# Reading a nanobody interface on a DinB family protein

The target is a DinB family protein from Deinococcus, possibly a single domain of it.

Target sequence: MVRTNGRINAAMIDGLEPDDWNLTDGLGGESIRDQLTHIAHFRYGWLKELAPEHMGNARATMKRGDDGSIQMLISEPEDIKTSLLDGDEAAFQAVQAAKAQGRSFEGYADPAMILARTLAHDANHRGTIMSVLRINGRKRPEIRQAMYGLWGEE

The site is largely helical and acidic. It includes a stretch from Arg7 to Pro18, a helix running through Glu78 to Glu89, and Glu142. The binder is a 123-residue nanobody, numbered sequentially along its chain rather than by an antibody scheme.

Starting binder: QVQLVESGGGLVQAGGSLRLSCAASGRTYLLSVEGWFRQAPGKERESVAAIGTYLGRTHYADSVKGRFTISRDNSKNTVYLQMNSLKPEDTAVYYCAANRRGRYYEAEYMQYWGQGTQVTVSS

Every structure and effect on binding here is a computed estimate, and none has been measured. Each variant is built on the running best and compared with it.

## 1. Tyr54Arg + Arg57Ser

Could you tell me whether Tyr54Arg + Arg57Ser improves affinity for the target? No, predicted affinity drops sharply. In the binder's CDR2, Tyr54 lies against the target's Arg7, Ala10 and Ala11, while Arg57 forms a salt bridge with Glu142. The variant cannot be placed reliably. It plausibly suffers from losing the ring, the salt bridge or both, but the effects cannot be separated.

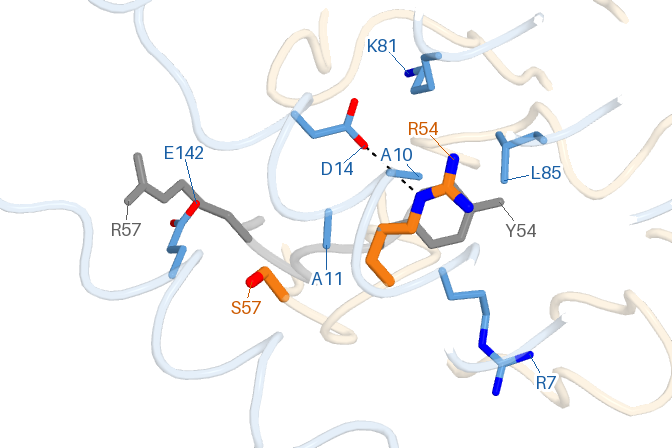
Tyr54Arg + Arg57Ser near the target's Arg7, Ala10, Ala11 and Glu142, with old side chains gray, new ones orange and target residues blue. Here and below, any dashes link polar atoms that lie close in one sampled model; some don't hold up in repeat predictions, and the text doesn't count them.

## 2. Arg27Asn

Will Arg27Asn let the binder engage the target more strongly? No, it is predicted to engage less strongly. Arg27, in CDR1, makes a salt bridge with the target's Asp86. Asparagine is shorter and uncharged, so it probably cannot replace that pairing, though the variant's pose is too uncertain to show this.

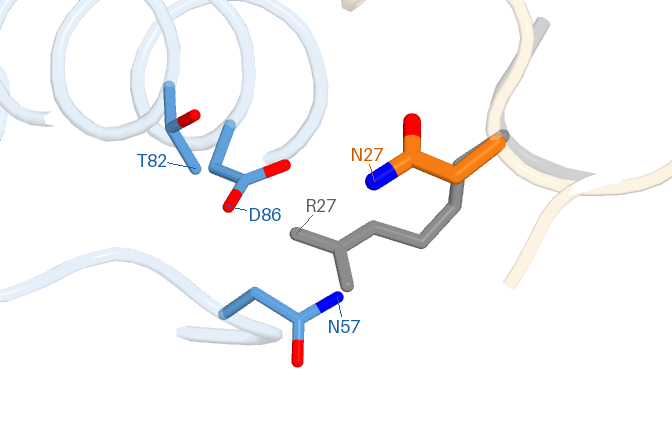
Arg27Asn, laid onto the earlier design's pose, near the target's Asn57, Thr82 and Asp86.

## 3. Arg100Tyr

How would you describe the impact of Arg100Tyr on binding? Negative, according to the prediction. Arg100, in CDR3, rests against the target's Glu78, pairs with its charge and hydrogen-bonds to Thr82. With tyrosine, no trustworthy pose emerges. A broad, rigid ring may fit poorly among these polar side chains.

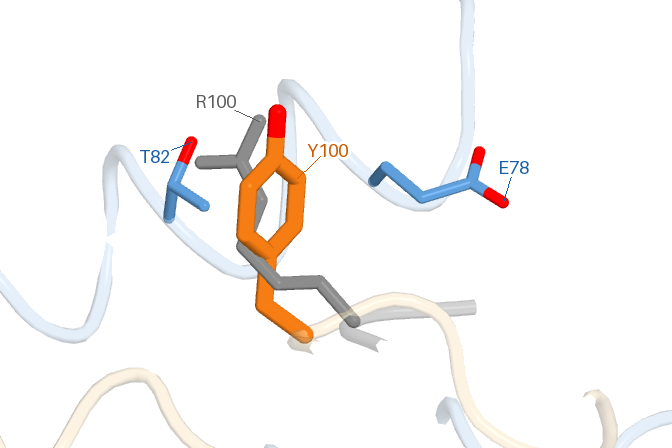
Arg100Tyr beside the target's Glu78 and Thr82.

## 4. Ser32Pro

Does Ser32Pro represent an improvement in binding? No, it is a large predicted regression. Ser32, in CDR1, hydrogen-bonds to the target's Asp14 and Lys81, linking the two main stretches of the site. Proline has no hydroxyl and constrains the backbone, which may explain why the variant finds no dependable placement.

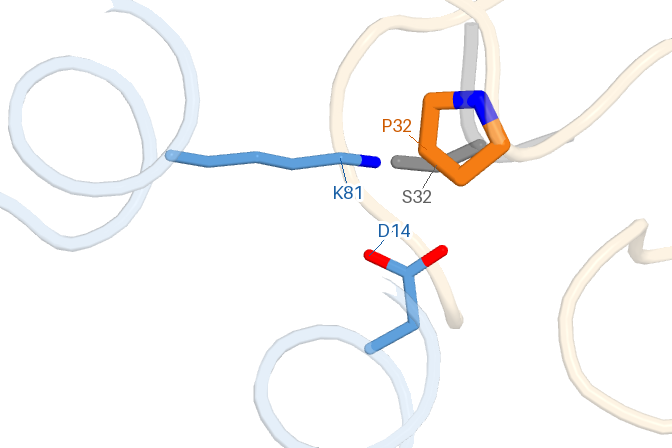
Ser32Pro, laid onto the earlier design's pose, with the target's Asp14 and Lys81.

## 5. Arg103Glu

What's the verdict on Arg103Glu? Neutral, with predicted binding about the same. Arg103, in CDR3, lies along the target's Glu17 and forms a salt bridge with it. Glutamate gives that up and brings a like charge near Asp14, while the binder's Arg100, Arg101 and Gln111 each lose an interaction with Glu78. The contacts do not explain why this costs so little. Arg103 stays.

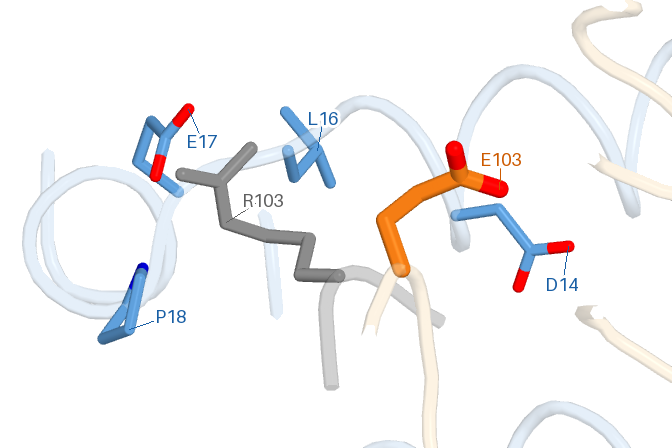
Arg103Glu near the target's Asp14, Leu16, Glu17 and Pro18.

## 6. Gly102Thr

Could you say whether Gly102Thr is a favourable change for binding? Yes, it is predicted to be favourable. Gly102, in CDR3, only grazes the target's Asp14, whereas threonine sits against that residue and hydrogen-bonds to its backbone. The binder's Arg103 also gains a hydrogen bond to the backbone of Leu16.

Elsewhere, the binder's Leu30 loses contact with Leu85, and Glu78 loses its salt bridge to Arg100 and its hydrogen bond to Gln111. A small side chain filling the space beside Asp14 seems to outweigh these losses. This variant becomes the running best.

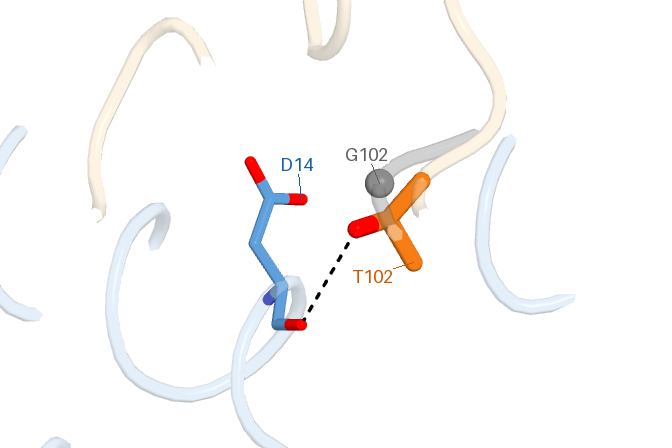
Gly102Thr beside the target's Asp14.

## 7. Thr28Ala + Arg101Lys

Would you tell me whether Thr28Ala + Arg101Lys improves affinity? No, predicted affinity is steady. Position 28, in CDR1, makes no lasting target contact with either residue. In CDR3, Arg101 leans on the target's Glu78 and forms a salt bridge, while lysine scarcely reaches it. Meanwhile Arg100 recovers its own salt bridge to Glu78 and Leu30 again meets the target's Leu85, perhaps compensating. Neither substitution is kept.

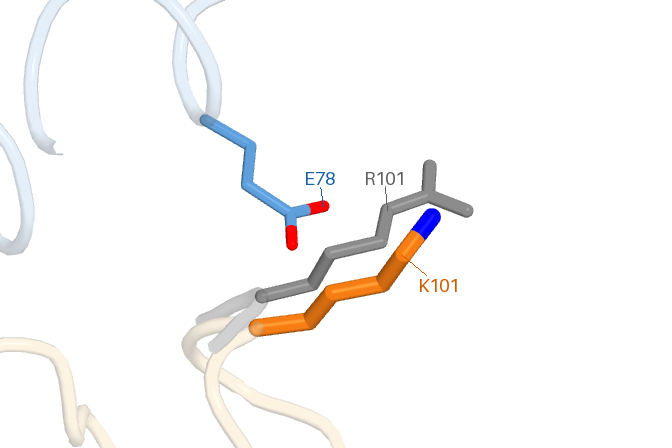
Arg101Lys beside the target's Glu78.

## 8. Arg27His + Leu55His

Will Arg27His + Leu55His let the binder engage more strongly? No, much less strongly in the prediction, and with no reliable pose. Histidine is mostly uncharged at neutral pH, making it an unlikely substitute for Arg27 opposite the target's Asp86. In CDR2, it replaces a leucine nestled against the target's Ala11, Asp14 and Glu142 with a polar ring. Either substitution could contribute to the loss.

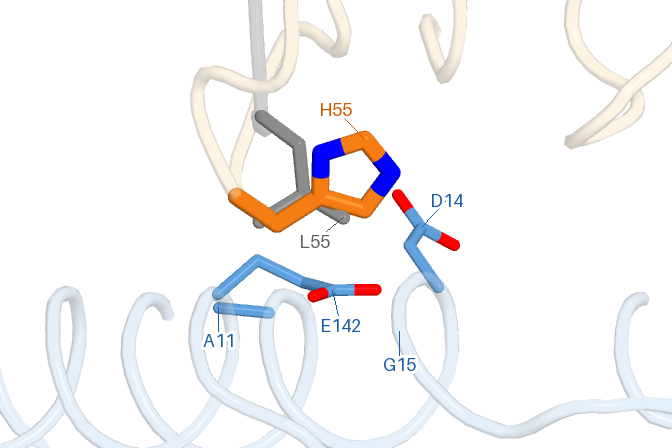
Leu55His near the target's Ala11, Asp14, Gly15 and Glu142.

## 9. Tyr54Val

How would you describe the impact of Tyr54Val? Strongly negative, as modelled. In the running best, Tyr54 covers the target's Arg7, Ala10, Ala11 and Lys81. Valine is hydrophobic but probably too small to span that surface, and the variant's position on the target is uncertain. Together with variant 1, this suggests that the broad aromatic face matters.

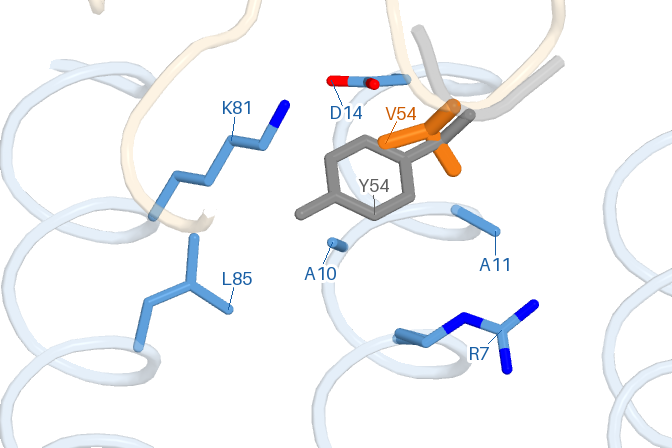
Tyr54Val near the target's Arg7, Ala10, Ala11 and Lys81.

## 10. Leu31Ile

Does Leu31Ile represent an improvement? No, predicted binding is neither better nor worse. Leu31, in CDR1, hydrogen-bonds to the target's Lys81 through its own backbone, while isoleucine makes no consistent contact. Hydrogen bonds also disappear from the binder's Ser32 to Asp14, and from Thr102 and Arg103 to the backbone of Asp14 and Gly15, respectively. These losses leave the even outcome unexplained. Leu31 stays.

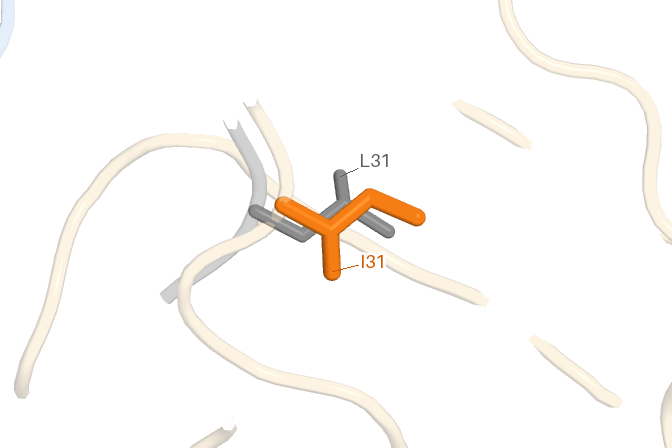
Leu31Ile, with no target residue close enough to be drawn.

## 11. Gly56Pro + Thr102Ala

What's the verdict on Gly56Pro + Thr102Ala? Favourable: predicted binding improves. Gly56, in CDR2, has no persistent target contact, and proline just brushes the target's Glu142. Alanine at 102 still rests on Asp14 but lacks threonine's hydrogen bond, so that bond appears dispensable. Proline may steady CDR2, or alanine may fit more neatly, but neither can be credited alone. Both enter the running best.

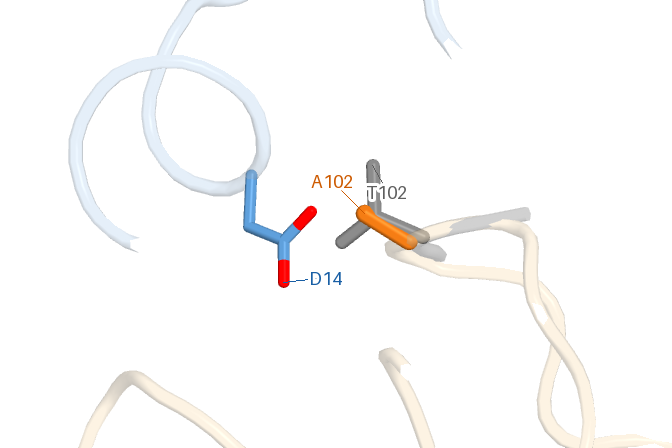
Thr102Ala beside the target's Asp14.

## 12. Arg100Thr

May I ask whether Arg100Thr is a favourable change? It is predicted to be neutral, neither helpful nor harmful. In the running best, Arg100 hydrogen-bonds to the target's Thr82, and threonine bonds to Glu78 instead. Positive charge therefore seems optional here, and tyrosine's earlier loss more likely reflects its shape. Arg100 is retained.

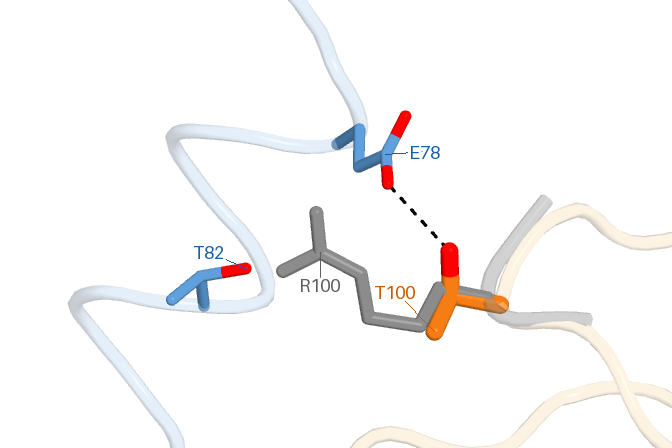
Arg100Thr with the target's Glu78 and Thr82.

## 13. Ser32Tyr

Could you tell me whether Ser32Tyr improves affinity? No, computed affinity falls steeply. Tyrosine keeps a hydroxyl, but carries it at the far end of a large ring. It probably cannot fit where serine bonds to the target's Asp14 and Lys81, and the variant yields no convincing pose.

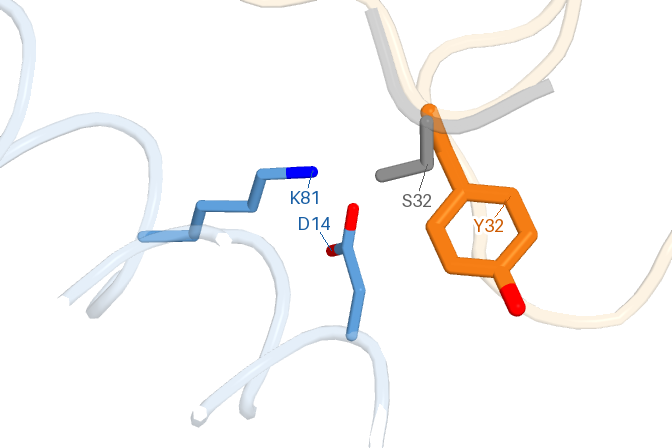
Ser32Tyr near the target's Asp14 and Lys81.

## 14. Leu30Ile

Will Leu30Ile let the binder engage more strongly? Yes, more strongly in the prediction. Both side chains sit against the target's Thr82, so the visible changes lie elsewhere. The binder's Arg100 settles against Glu78 and gains a salt bridge to Asp79. Its Tyr54 loses contact with Lys81, Leu55 with Glu142, and Asn74 its hydrogen bond to Glu153.

Isoleucine branches closer to the backbone and may subtly reseat CDR1, though the contacts offer no clear cause. Ile30 joins the running best.

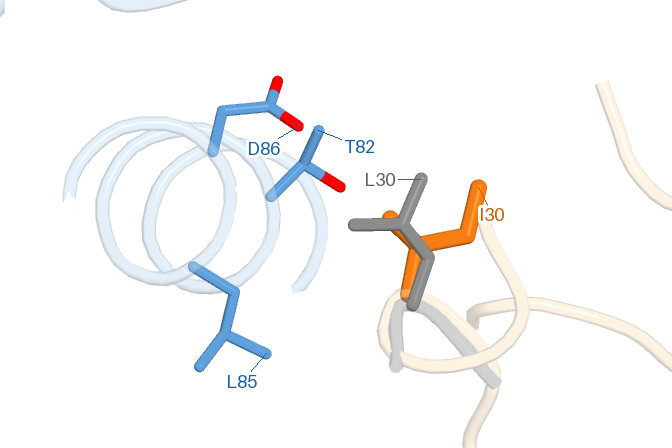
Leu30Ile near the target's Thr82, Leu85 and Asp86.

## 15. Arg27Lys + Leu55Trp

How would you describe the impact of Arg27Lys + Leu55Trp? Most likely negative, going by the prediction. Lysine preserves the salt bridge to the target's Asp86. Tryptophan keeps leucine's contacts with Ala11 and Asp14, hydrogen-bonds to Ala11's backbone, and extends to Gly15, Glu142, Ile143 and Ala146. The binder's Ile30 also gains a backbone hydrogen bond to Lys81.

However, the binder's Arg57 no longer rests on Glu142 or bonds to Asp14's backbone. The larger ring may crowd it out, although lysine could share the blame. A wider footprint does not guarantee a better prediction.

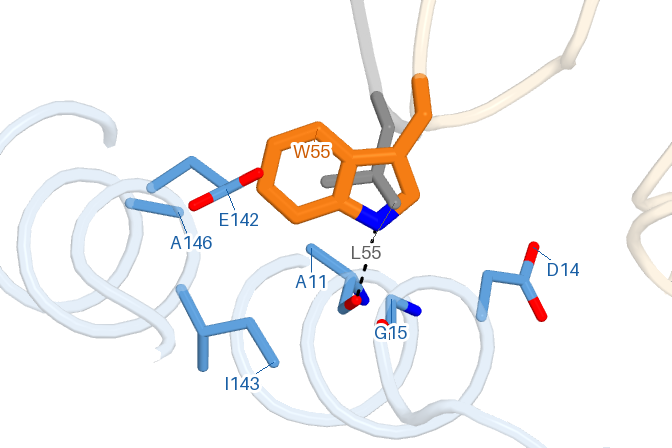
Leu55Trp among the target's Ala11, Asp14, Gly15, Glu142, Ile143 and Ala146.

## 16. Ser32His

Does Ser32His represent an improvement? No, it is a major predicted regression. Histidine presses against the target's Asp14 and still hydrogen-bonds to it, but serine's bond to Lys81 is gone. In CDR3, Ala102 loses contact with Asp14, and Arg103 loses its hydrogen bond to Gly15's backbone. As with proline and tyrosine, the likely lesson is that this spot suits a small polar side chain.

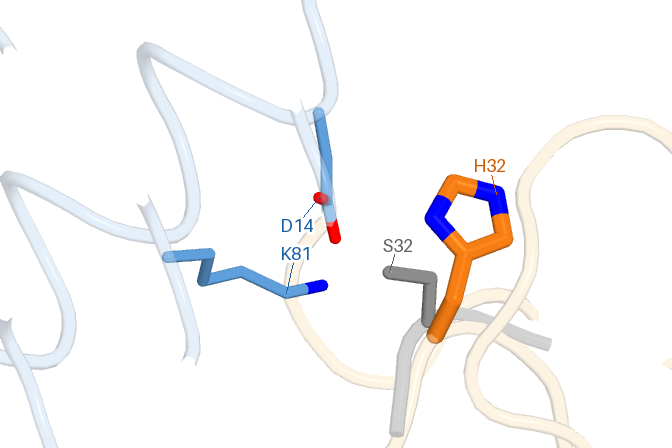
Ser32His with the target's Asp14 and Lys81.

## What the predictions favor at this site

The best design overall is variant 14, carrying Leu30Ile + Gly56Pro + Gly102Ala relative to the start. It is predicted to bind far better than the starting nanobody, and its interface is modelled with confidence.

Final binder: QVQLVESGGGLVQAGGSLRLSCAASGRTYILSVEGWFRQAPGKERESVAAIGTYLPRTHYADSVKGRFTISRDNSKNTVYLQMNSLKPEDTAVYYCAANRRARYYEAEYMQYWGQGTQVTVSS

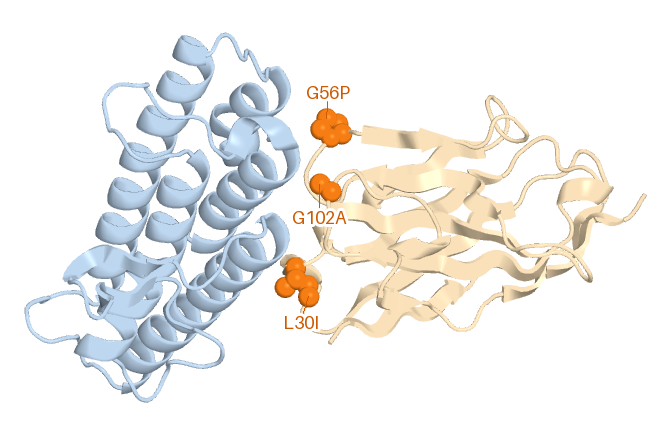
The whole final complex, with the target pale blue, the binder pale orange and the side chains that differ from the start as orange spheres.

The predictions most clearly favor serine at binder position 32, linking the target's Asp14 and Lys81, and tyrosine at 54, covering Arg7, Ala10 and Ala11. They also favor a long, positive side chain at 27 facing Asp86, isoleucine at 30 against Thr82, and a small side chain at 102 against Asp14. Alanine there does best, in company with Pro56. The binder's Tyr29 meets Leu85, Asp86 and Glu89, but is never varied. Leu55 and Arg57 look worth keeping, though they are changed only alongside other residues.

The CDR3 arginines at 100, 101 and 103 pair with the target's Asp79, Glu78 and Glu17, respectively, yet each can be replaced in some variant with little predicted effect. The changes to avoid are proline or bulky rings at 32, a small side chain at 54, loss of the charge at 27, tyrosine at 100 and, more tentatively, rings at 55. On this acidic surface, the predictions seem to depend more on close fit at a few positions than on keeping every salt bridge.